Q: What surface of the target, a group-specific protein from Bacillaceae, does the binder cover?

Target: MKPKRPDKPNLPSIASPLAPPPPLPPVPPPAPPTPPSPIPIPPKFDPCIPIDLCGNIFIQEVLVQPVVLWELGENLTALATISIYNSESSTDPITIEINSNSTHLITVLPGNTNSYTSKYIKSVKILPSSSQNPIYVEGKYCITGRILEK

Starting binder: MKIHYRSEFLRPFFEKIEEFKTPEEIRKFFEENKESLKEAYLEYLKKNGLPILSDEELERRLNRMEKFLIKVIERGEDNATFVQVMN

The predicted pose of the binder on its target:
Amino acid sequence: MKPKRPDKPNLPSIASPLAPPPPLPPVPPPAPPTPPSPIPIPPKFDPCIPIDLCGNIFIQEVLVQPVVLWELGENLTALATISIYNSESSTDPITIEINSNSTHLITVLPGNTNSYTSKYIKSVKILPSSSQNPIYVEGKYCITGRILEK
Amino acid sequence: MKIHYRSEFLRPFFEKIEEFKTPEEIRKFFEENKESLKEAYLEYLKKNGLPILSDEELERRLNRMEKFLIKVIERGEDNATFVQVMN
């Protein structure tokens, strides 16, 4: 006979036995220093000048001359990452010239993204193709980094 | 949308294009200005010594530009760089 109101002893401990692996901690980037002064005194150091820009690329002609996407003035360079996306809608690759102490080329096929990180970058240009035929490129570029004084 | 252009044939229209915020506005612009845009494109080709395009190819290229601008707006982006032949 049931002597009393039974508690249900069959409480399955809902062990979610899934312990997902801990997410990798993000690698903290070194942050530029924030000026700490609450008093209106001019800063004694030059602040970091960041670069964070993107643009869209649209080409449907014969490209006969380089196209400057981005260029710094005299005596300025950058530590930056250049990212170039060529859309799957494009029919042609795009070649990008990245000038620093040396010249670096990236060729990006339709549907792909290539990136390049370096110091002392001075300019980013689209190069003309060797073909005399019109090309079709839809794309995007992004430049992320900071200005360096030489 | 800010337009950083490399093509002169759209220059007379850039201020108007920069005001558009929806794909429908882009479609309406290209529909309403189709002949003016074809004339501007043809004049640009002549001035730069580029191959003269047929009416069909002019329309194809304008359609590509329209679709591209719609993609830029749909992505929520506010910058477009048109890179065409530059002298």

A: This 87-residue minibinder covers a patch made mostly of strands. Its own strand pairs with the target's backbone at Asn56 and Phe58, while its third helix lies across target Phe58, Gln60, Tyr136 and Glu138. All structures and binding effects here are computed, not measured. Each variant is compared with its parent, the best design so far.

Q: Binder Arg64, in the third helix, rests on target Phe58, Gln60 and Tyr136, and binder Val85, in the strand, on target Glu61 and Val62. What does Arg64Thr + Val85Glu do?

A: It is predicted to impair binding and is dropped. Thr64 misses Gln60, Glu85 finds no steady partner, and the binder shifts, losing backbone hydrogen bonds along its strand. A negative charge near target Glu61 may be unwelcome, but either mutation could be responsible.

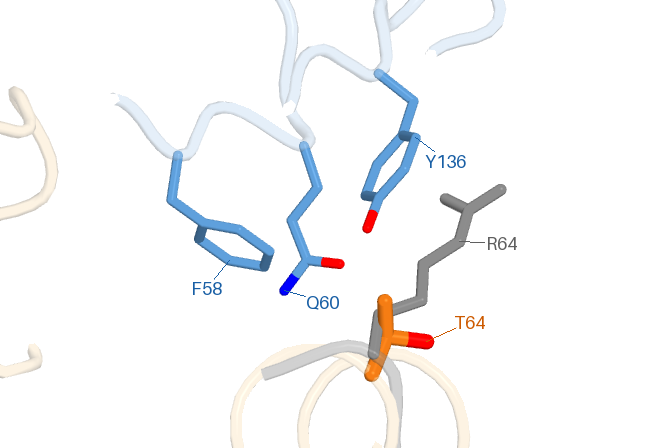
Binder Arg64Thr beside target Phe58, Gln60 and Tyr136, with the old side chain gray, the new one orange and target residues blue. Each close-up shows one of several predicted models, with close polar atoms joined by dashes; only those that persist from model to model count as bonds in the text.

Q: Binder Phe68, on the same helix, touches target Asn56, Phe58 and Glu138, and binder loop residue Asn79 hydrogen-bonds through its backbone to Asn56. How does Phe68Tyr + Asn79Asp fare?

A: The pair is computed to be unfavorable, so the parent stays. Asp79 keeps its bond, but Tyr68 loses Glu138, the pose moves, and binder Thr81 unpairs from Asn56. The added hydroxyl may fit poorly, though its effect is not isolated.

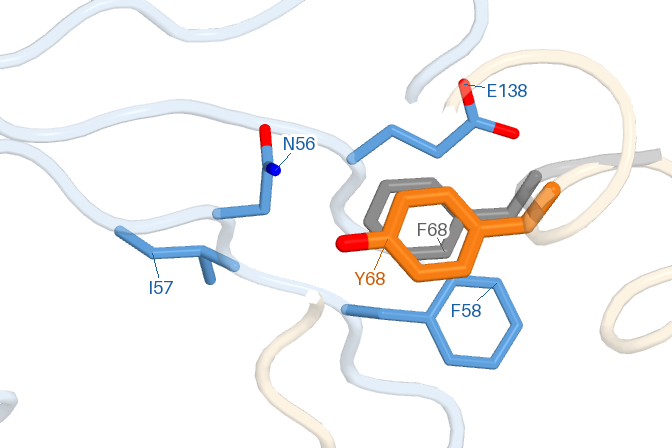
Binder Phe68Tyr with target Asn56, Ile57, Phe58 and Glu138.

Q: What about Leu45Asn + Phe68Leu? Binder Leu45, in the second helix, has no steady target contact, unlike Phe68.

A: This is expected to hurt badly and is discarded. Asn45 makes no steady contact either. Leu68 no longer reaches target Asn56, and binder Lys71 loses its hydrogen bond to target Ser89. Leucine may cover too little surface, or polar Asn45 may unsettle the binder's fold.

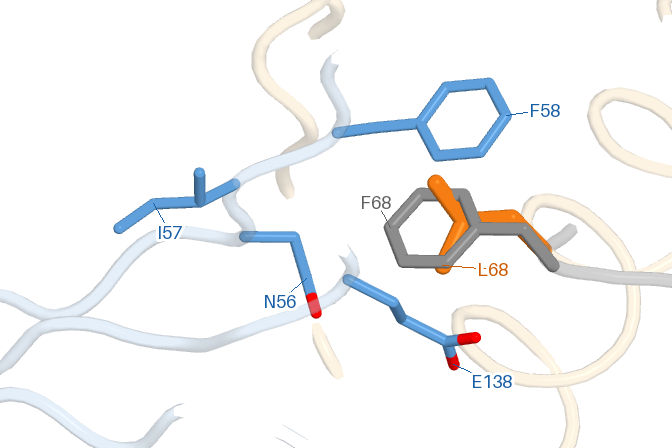
Binder Phe68Leu with target Asn56, Ile57, Phe58 and Glu138.

Q: Binder Gln84, in the strand, only grazes target Phe58 and Leu63. What comes of Gln84Ile?

A: Predicted binding is essentially unchanged, and the parent remains. Ile84 settles against Phe58, a natural partner for a hydrophobic side chain, yet the contact brings no clear gain.

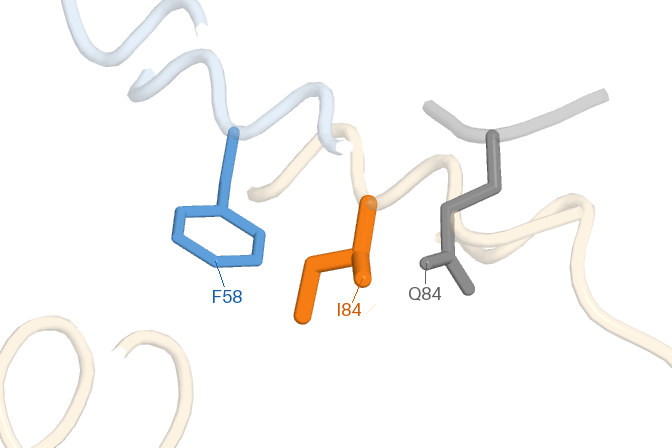
Binder Gln84Ile beside target Phe58.

Q: And Arg64Pro, replacing the binder arginine that lies on target Phe58, Gln60 and Tyr136?

A: It is computed to be unfavorable and is left behind. Pro64 keeps both aromatic contacts but loses Gln60. Although new hydrogen bonds form elsewhere, binder Arg61 and Lys71 each lose one. Proline lacks a backbone amide hydrogen and probably distorts the helix carrying them.

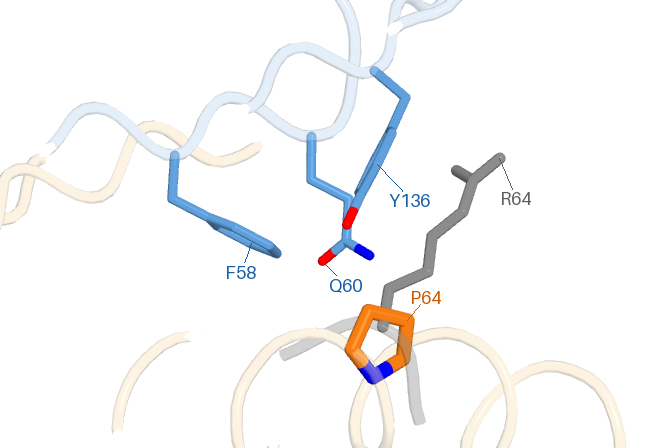
Binder Arg64Pro with target Phe58, Gln60 and Tyr136.

Q: Phe68Ile + Val85Trp changes the binder's ring on target Phe58 and its valine on target Glu61 and Val62. What happens?

A: The variant is predicted to impair binding severely and is dropped. The binder cannot be placed reliably, so its contacts are unknown. Losing the ring or crowding the strand with tryptophan could each contribute.

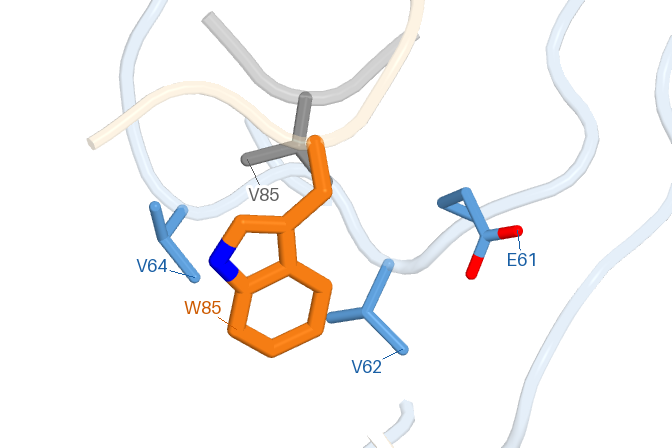
Binder Val85Trp near target Glu61, Val62 and Val64.

Q: Binder Val83 pairs with the backbone of target Phe58 and touches target Ile59 and Val67. How does Val83Ile compare?

A: It is computed to be neutral and is not adopted. Ile83 only brushes target Ile57, Phe58 and Leu69, while binder Asn87 gains contact with target Val62. Similar hydrophobic, strand-friendly chemistry may explain the tolerance.

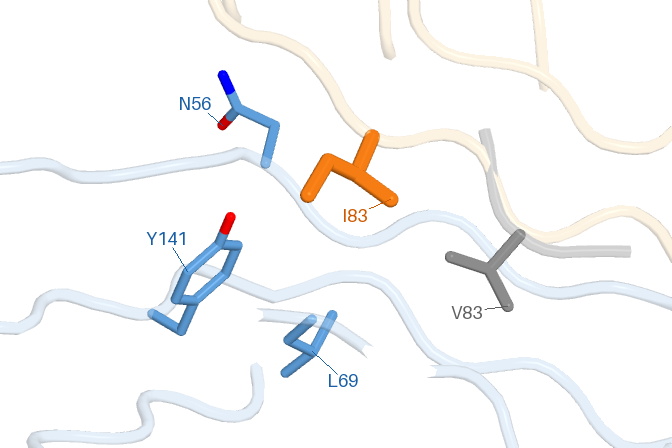
Binder Val83Ile with target Asn56, Leu69 and Tyr141.

Q: Binder Thr81 makes backbone hydrogen bonds with target Asn56 and Phe58. What does Thr81Glu do?

A: It is expected neither to help nor to hurt, so the parent stands. Glu81 has no steady target contact, and the contacts do not explain why that costs so little.

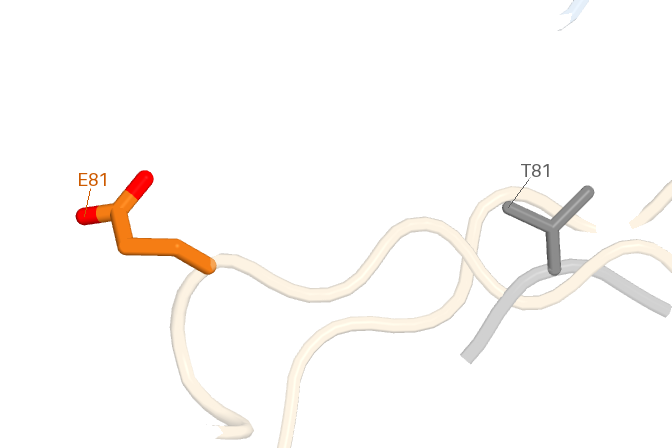
Binder Thr81Glu, with no target residue near enough to be drawn.

Q: Binder Ala80, in the loop before the strand, lightly touches target Asn56. What about Ala80Asn?

A: This mutation is predicted to improve binding, and the variant becomes the parent. Asn80 lies against target Cys54 and hydrogen-bonds to Asn56, which also gains a bond from the backbone of binder Glu77. An amide can both donate and accept hydrogen bonds, and probably anchors the loop as alanine cannot.

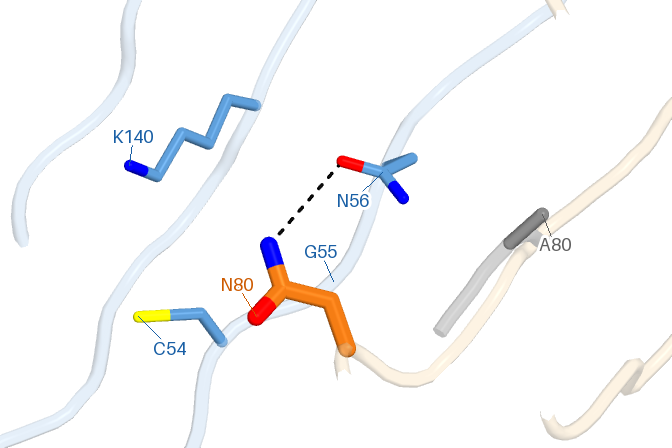
Binder Ala80Asn with target Cys54, Gly55, Asn56 and Lys140.

Q: In this parent, binder Val83 pairs with target Asn56 and Phe58 and touches Leu69 and Tyr141. Binder Val85 pairs with target Phe58 and Gln60 and touches Ile59. How does Val83Phe + Val85Leu fare?

A: Together they are expected to hurt, and neither is kept. Both positions lose steady contact as the binder shifts. Larger side chains may not fit where the strands meet, though the blame cannot be divided.

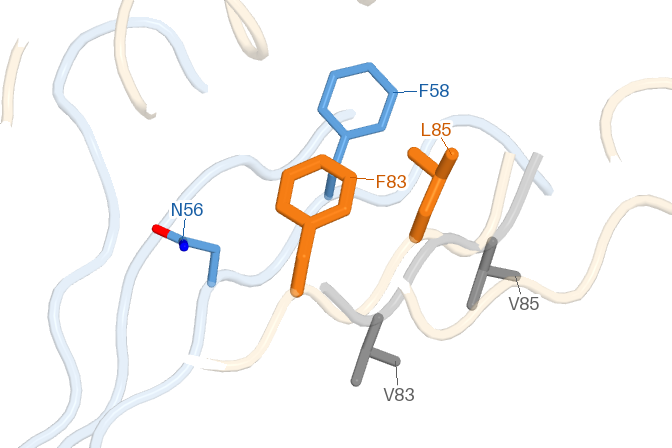
Binder Val83Phe + Val85Leu near target Asn56 and Phe58.

Q: Binder loop residue Glu77 has that backbone bond to target Asn56 and a salt bridge to target Lys140. What follows from Glu77Leu?

A: The change is computed to be unfavorable and is dropped. Leu77 merely skims Lys140, and binder Val85 loses its pairing with target Phe58. Leucine cannot offer the lysine an opposite charge, which likely loosens the loop.

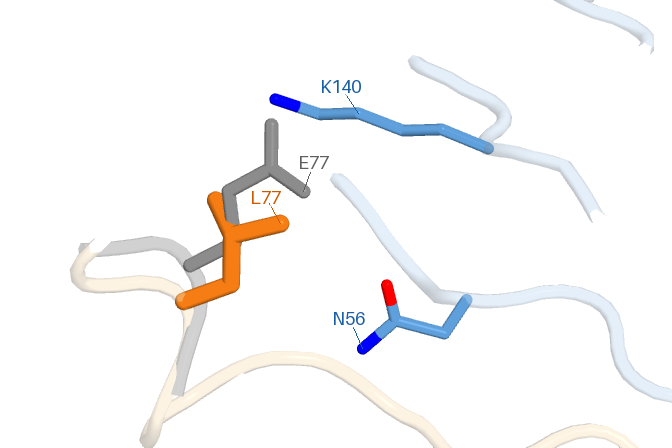
Binder Glu77Leu with target Asn56 and Lys140.

Q: And Glu77Asp + Gln84Ile, changing the binder's partner for target Lys140 and the glutamine that grazes target Phe58?

A: The combination is predicted to improve binding and becomes the parent, with Asn80 retained. Asp77 keeps the salt bridge and backbone bond and also nestles against Lys140, while Ile84 rests on Phe58. The shorter acid may hold the loop closer. Gln84Ile was neutral in an earlier parent, but Glu77Asp is never tried alone, so the credit stays with the pair.

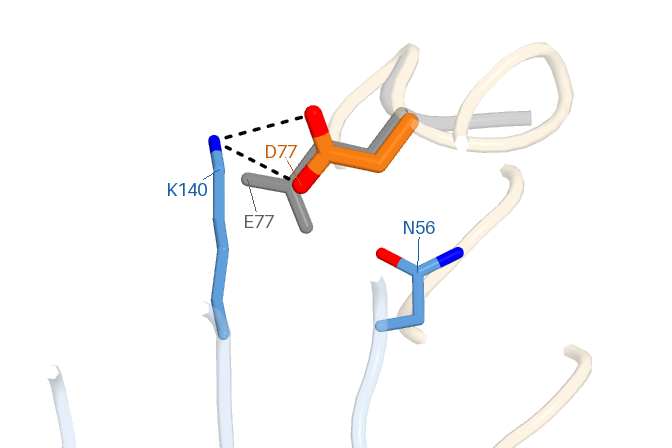
Binder Glu77Asp with target Asn56 and Lys140.

Q: Binder Tyr5, in a loop, has only glancing contact with target Val62 and Val64. What does Tyr5Lys do?

A: Computed binding stays about level, and the parent is kept. Lys5 has no steady target partner, but the tyrosine probably contributed little.

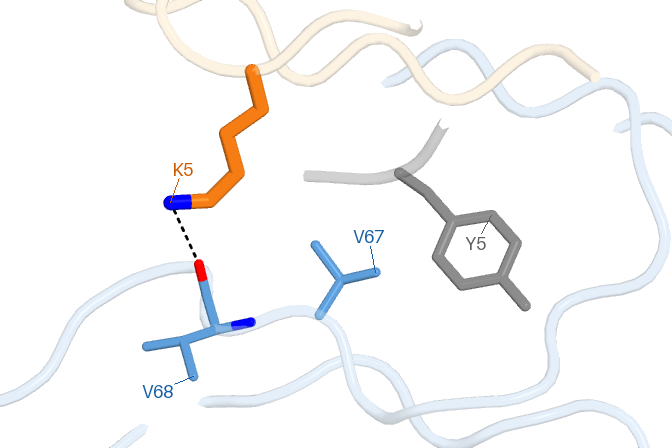
Binder Tyr5Lys near target Val67 and Val68.

Q: Binder Phe68 now sits on target Ile57, Phe58 and Glu138. What about Phe68Leu alone?

A: It is predicted to impair binding sharply, so Phe68 stays. Leu68 loses Ile57, binder Lys71 lets go of target Ser89, and binder Asp77 loses its bond to target Asn56 and its packing against Lys140. The broad, flat ring seems to seat both the helix and the following loop.

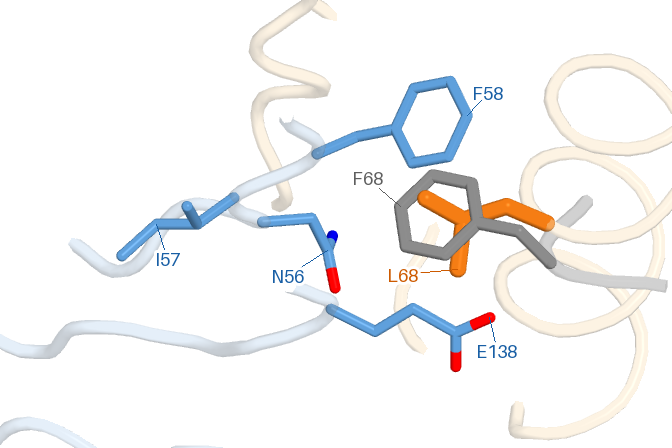
Binder Phe68Leu with target Asn56, Ile57, Phe58 and Glu138.

Q: Binder Val72, in the third helix, and Phe82, in the strand, both press on target Asn56. How does Val72Ser + Phe82Val compare?

A: It is computed to be strongly unfavorable and is discarded. Ser72 hydrogen-bonds to Asn56, but Val82 hardly reaches it, and binder Lys71 and Asp77 lose contacts. The new bond apparently cannot replace the hydrophobic bulk the two mutations remove.

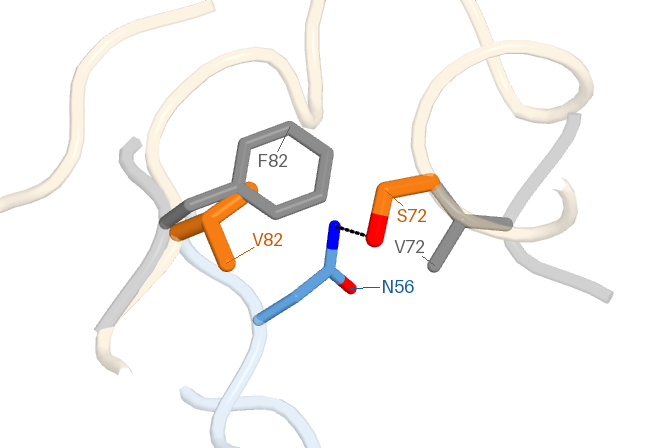
Binder Val72Ser + Phe82Val around target Asn56.

Q: In the third helix, binder Glu59 has no steady target contact, while Arg64 hydrogen-bonds to target Gln60 and lies on Tyr136. What comes of Glu59Ser + Arg64Lys?

A: Little difference in binding is expected, and the parent remains. Ser59 stays clear of the target, and Lys64 keeps only Tyr136. The Gln60 contact thus looks dispensable, perhaps provided a long, helix-friendly side chain remains.

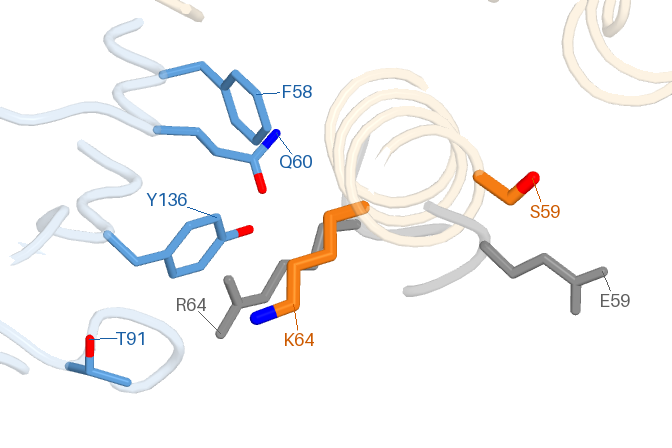
Binder Glu59Ser + Arg64Lys with target Phe58, Gln60, Thr91 and Tyr136.

Q: What about Val83Asp, where the binder's valine pairs with target Asn56 and Phe58 and touches Leu69?

A: That is expected to hurt and is not kept. Asp83 retains the pairing and hydrogen-bonds to target Tyr141, but leaves Leu69. Despite new bonds elsewhere, binder Val85 unpairs from target Gln60. A charged residue that favors strands less than valine probably suits this hydrophobic spot poorly.

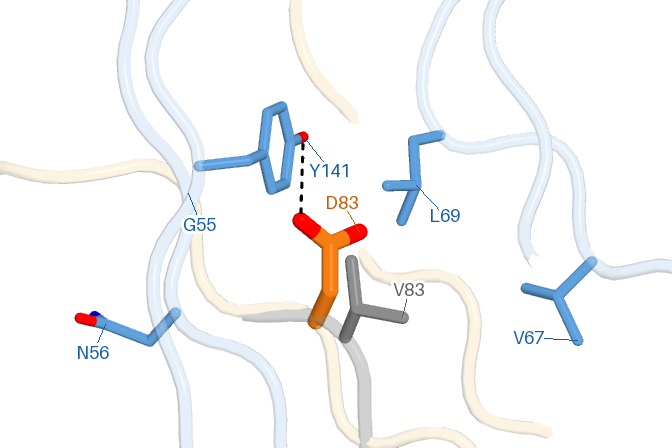
Binder Val83Asp with target Gly55, Asn56, Val67, Leu69 and Tyr141.

Q: Phe68Trp + Val72Asp replaces the binder's ring on target Ile57, Phe58 and Glu138 and its valine on target Asn56. What happens?

A: Predicted binding is greatly impaired, and the parent stays. Trp68 trades Ile57 for Asn56, to which Asp72 hydrogen-bonds, but the binder shifts and its Lys71 and Asp77 lose contacts. Either the larger ring or the new charge could displace the helix.

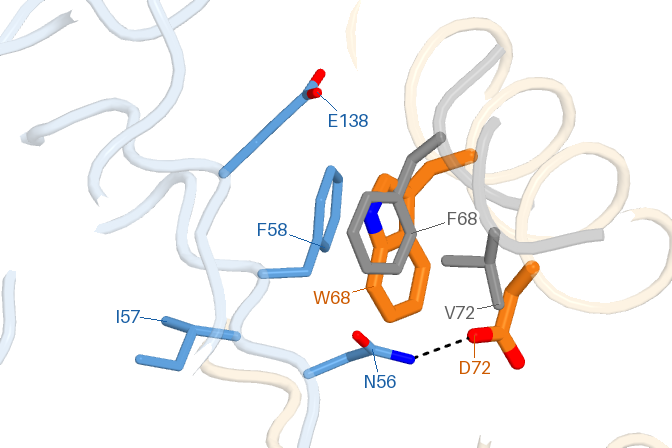
Binder Phe68Trp + Val72Asp with target Asn56, Ile57, Phe58 and Glu138.

Q: Which design is best overall?

A: The one carrying Glu77Asp + Ala80Asn + Gln84Ile. It is predicted to bind far better than the start, with a confidently modelled interface.

Final binder: MKIHYRSEFLRPFFEKIEEFKTPEEIRKFFEENKESLKEAYLEYLKKNGLPILSDEELERRLNRMEKFLIKVIERGDDNNTFVIVMN

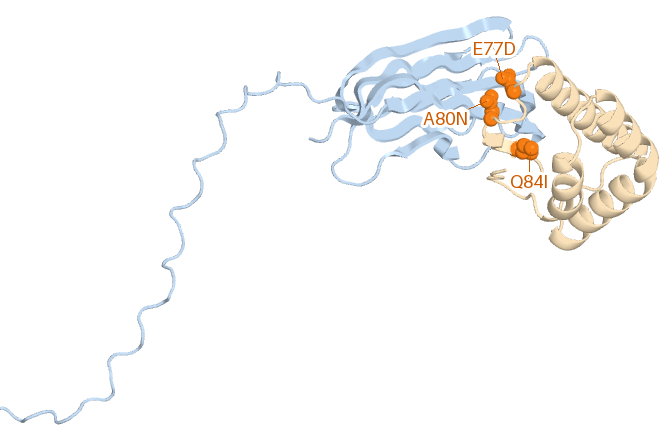
The final complex, with the target pale blue, the binder pale orange and the side chains that differ from the start as orange spheres.

Q: What does this target want from a binder?

A: The predictions favor a strand whose residues 81, 83 and 85 pair with the target's backbone from Cys54 to Gln60, with compact hydrophobic side chains at 83 and 85, and Ile84 resting on target Phe58. In the binder's loop, they favor an acid at 77 for target Lys140 and asparagine at 80 for target Asn56. In the helix, they favor phenylalanine at 68 over target Phe58, with Lys71 reaching target Ser89 and Glu138, and arginine or lysine at 64 on target Tyr136.

They disfavor leucine at binder positions 68 and 77, proline at 64 and aspartate at 83. On evidence from paired mutations only, they also argue against other replacements for Phe68, polar residues at 72, shrinking Phe82, bulky residues at 83 or 85, and an acid at 85.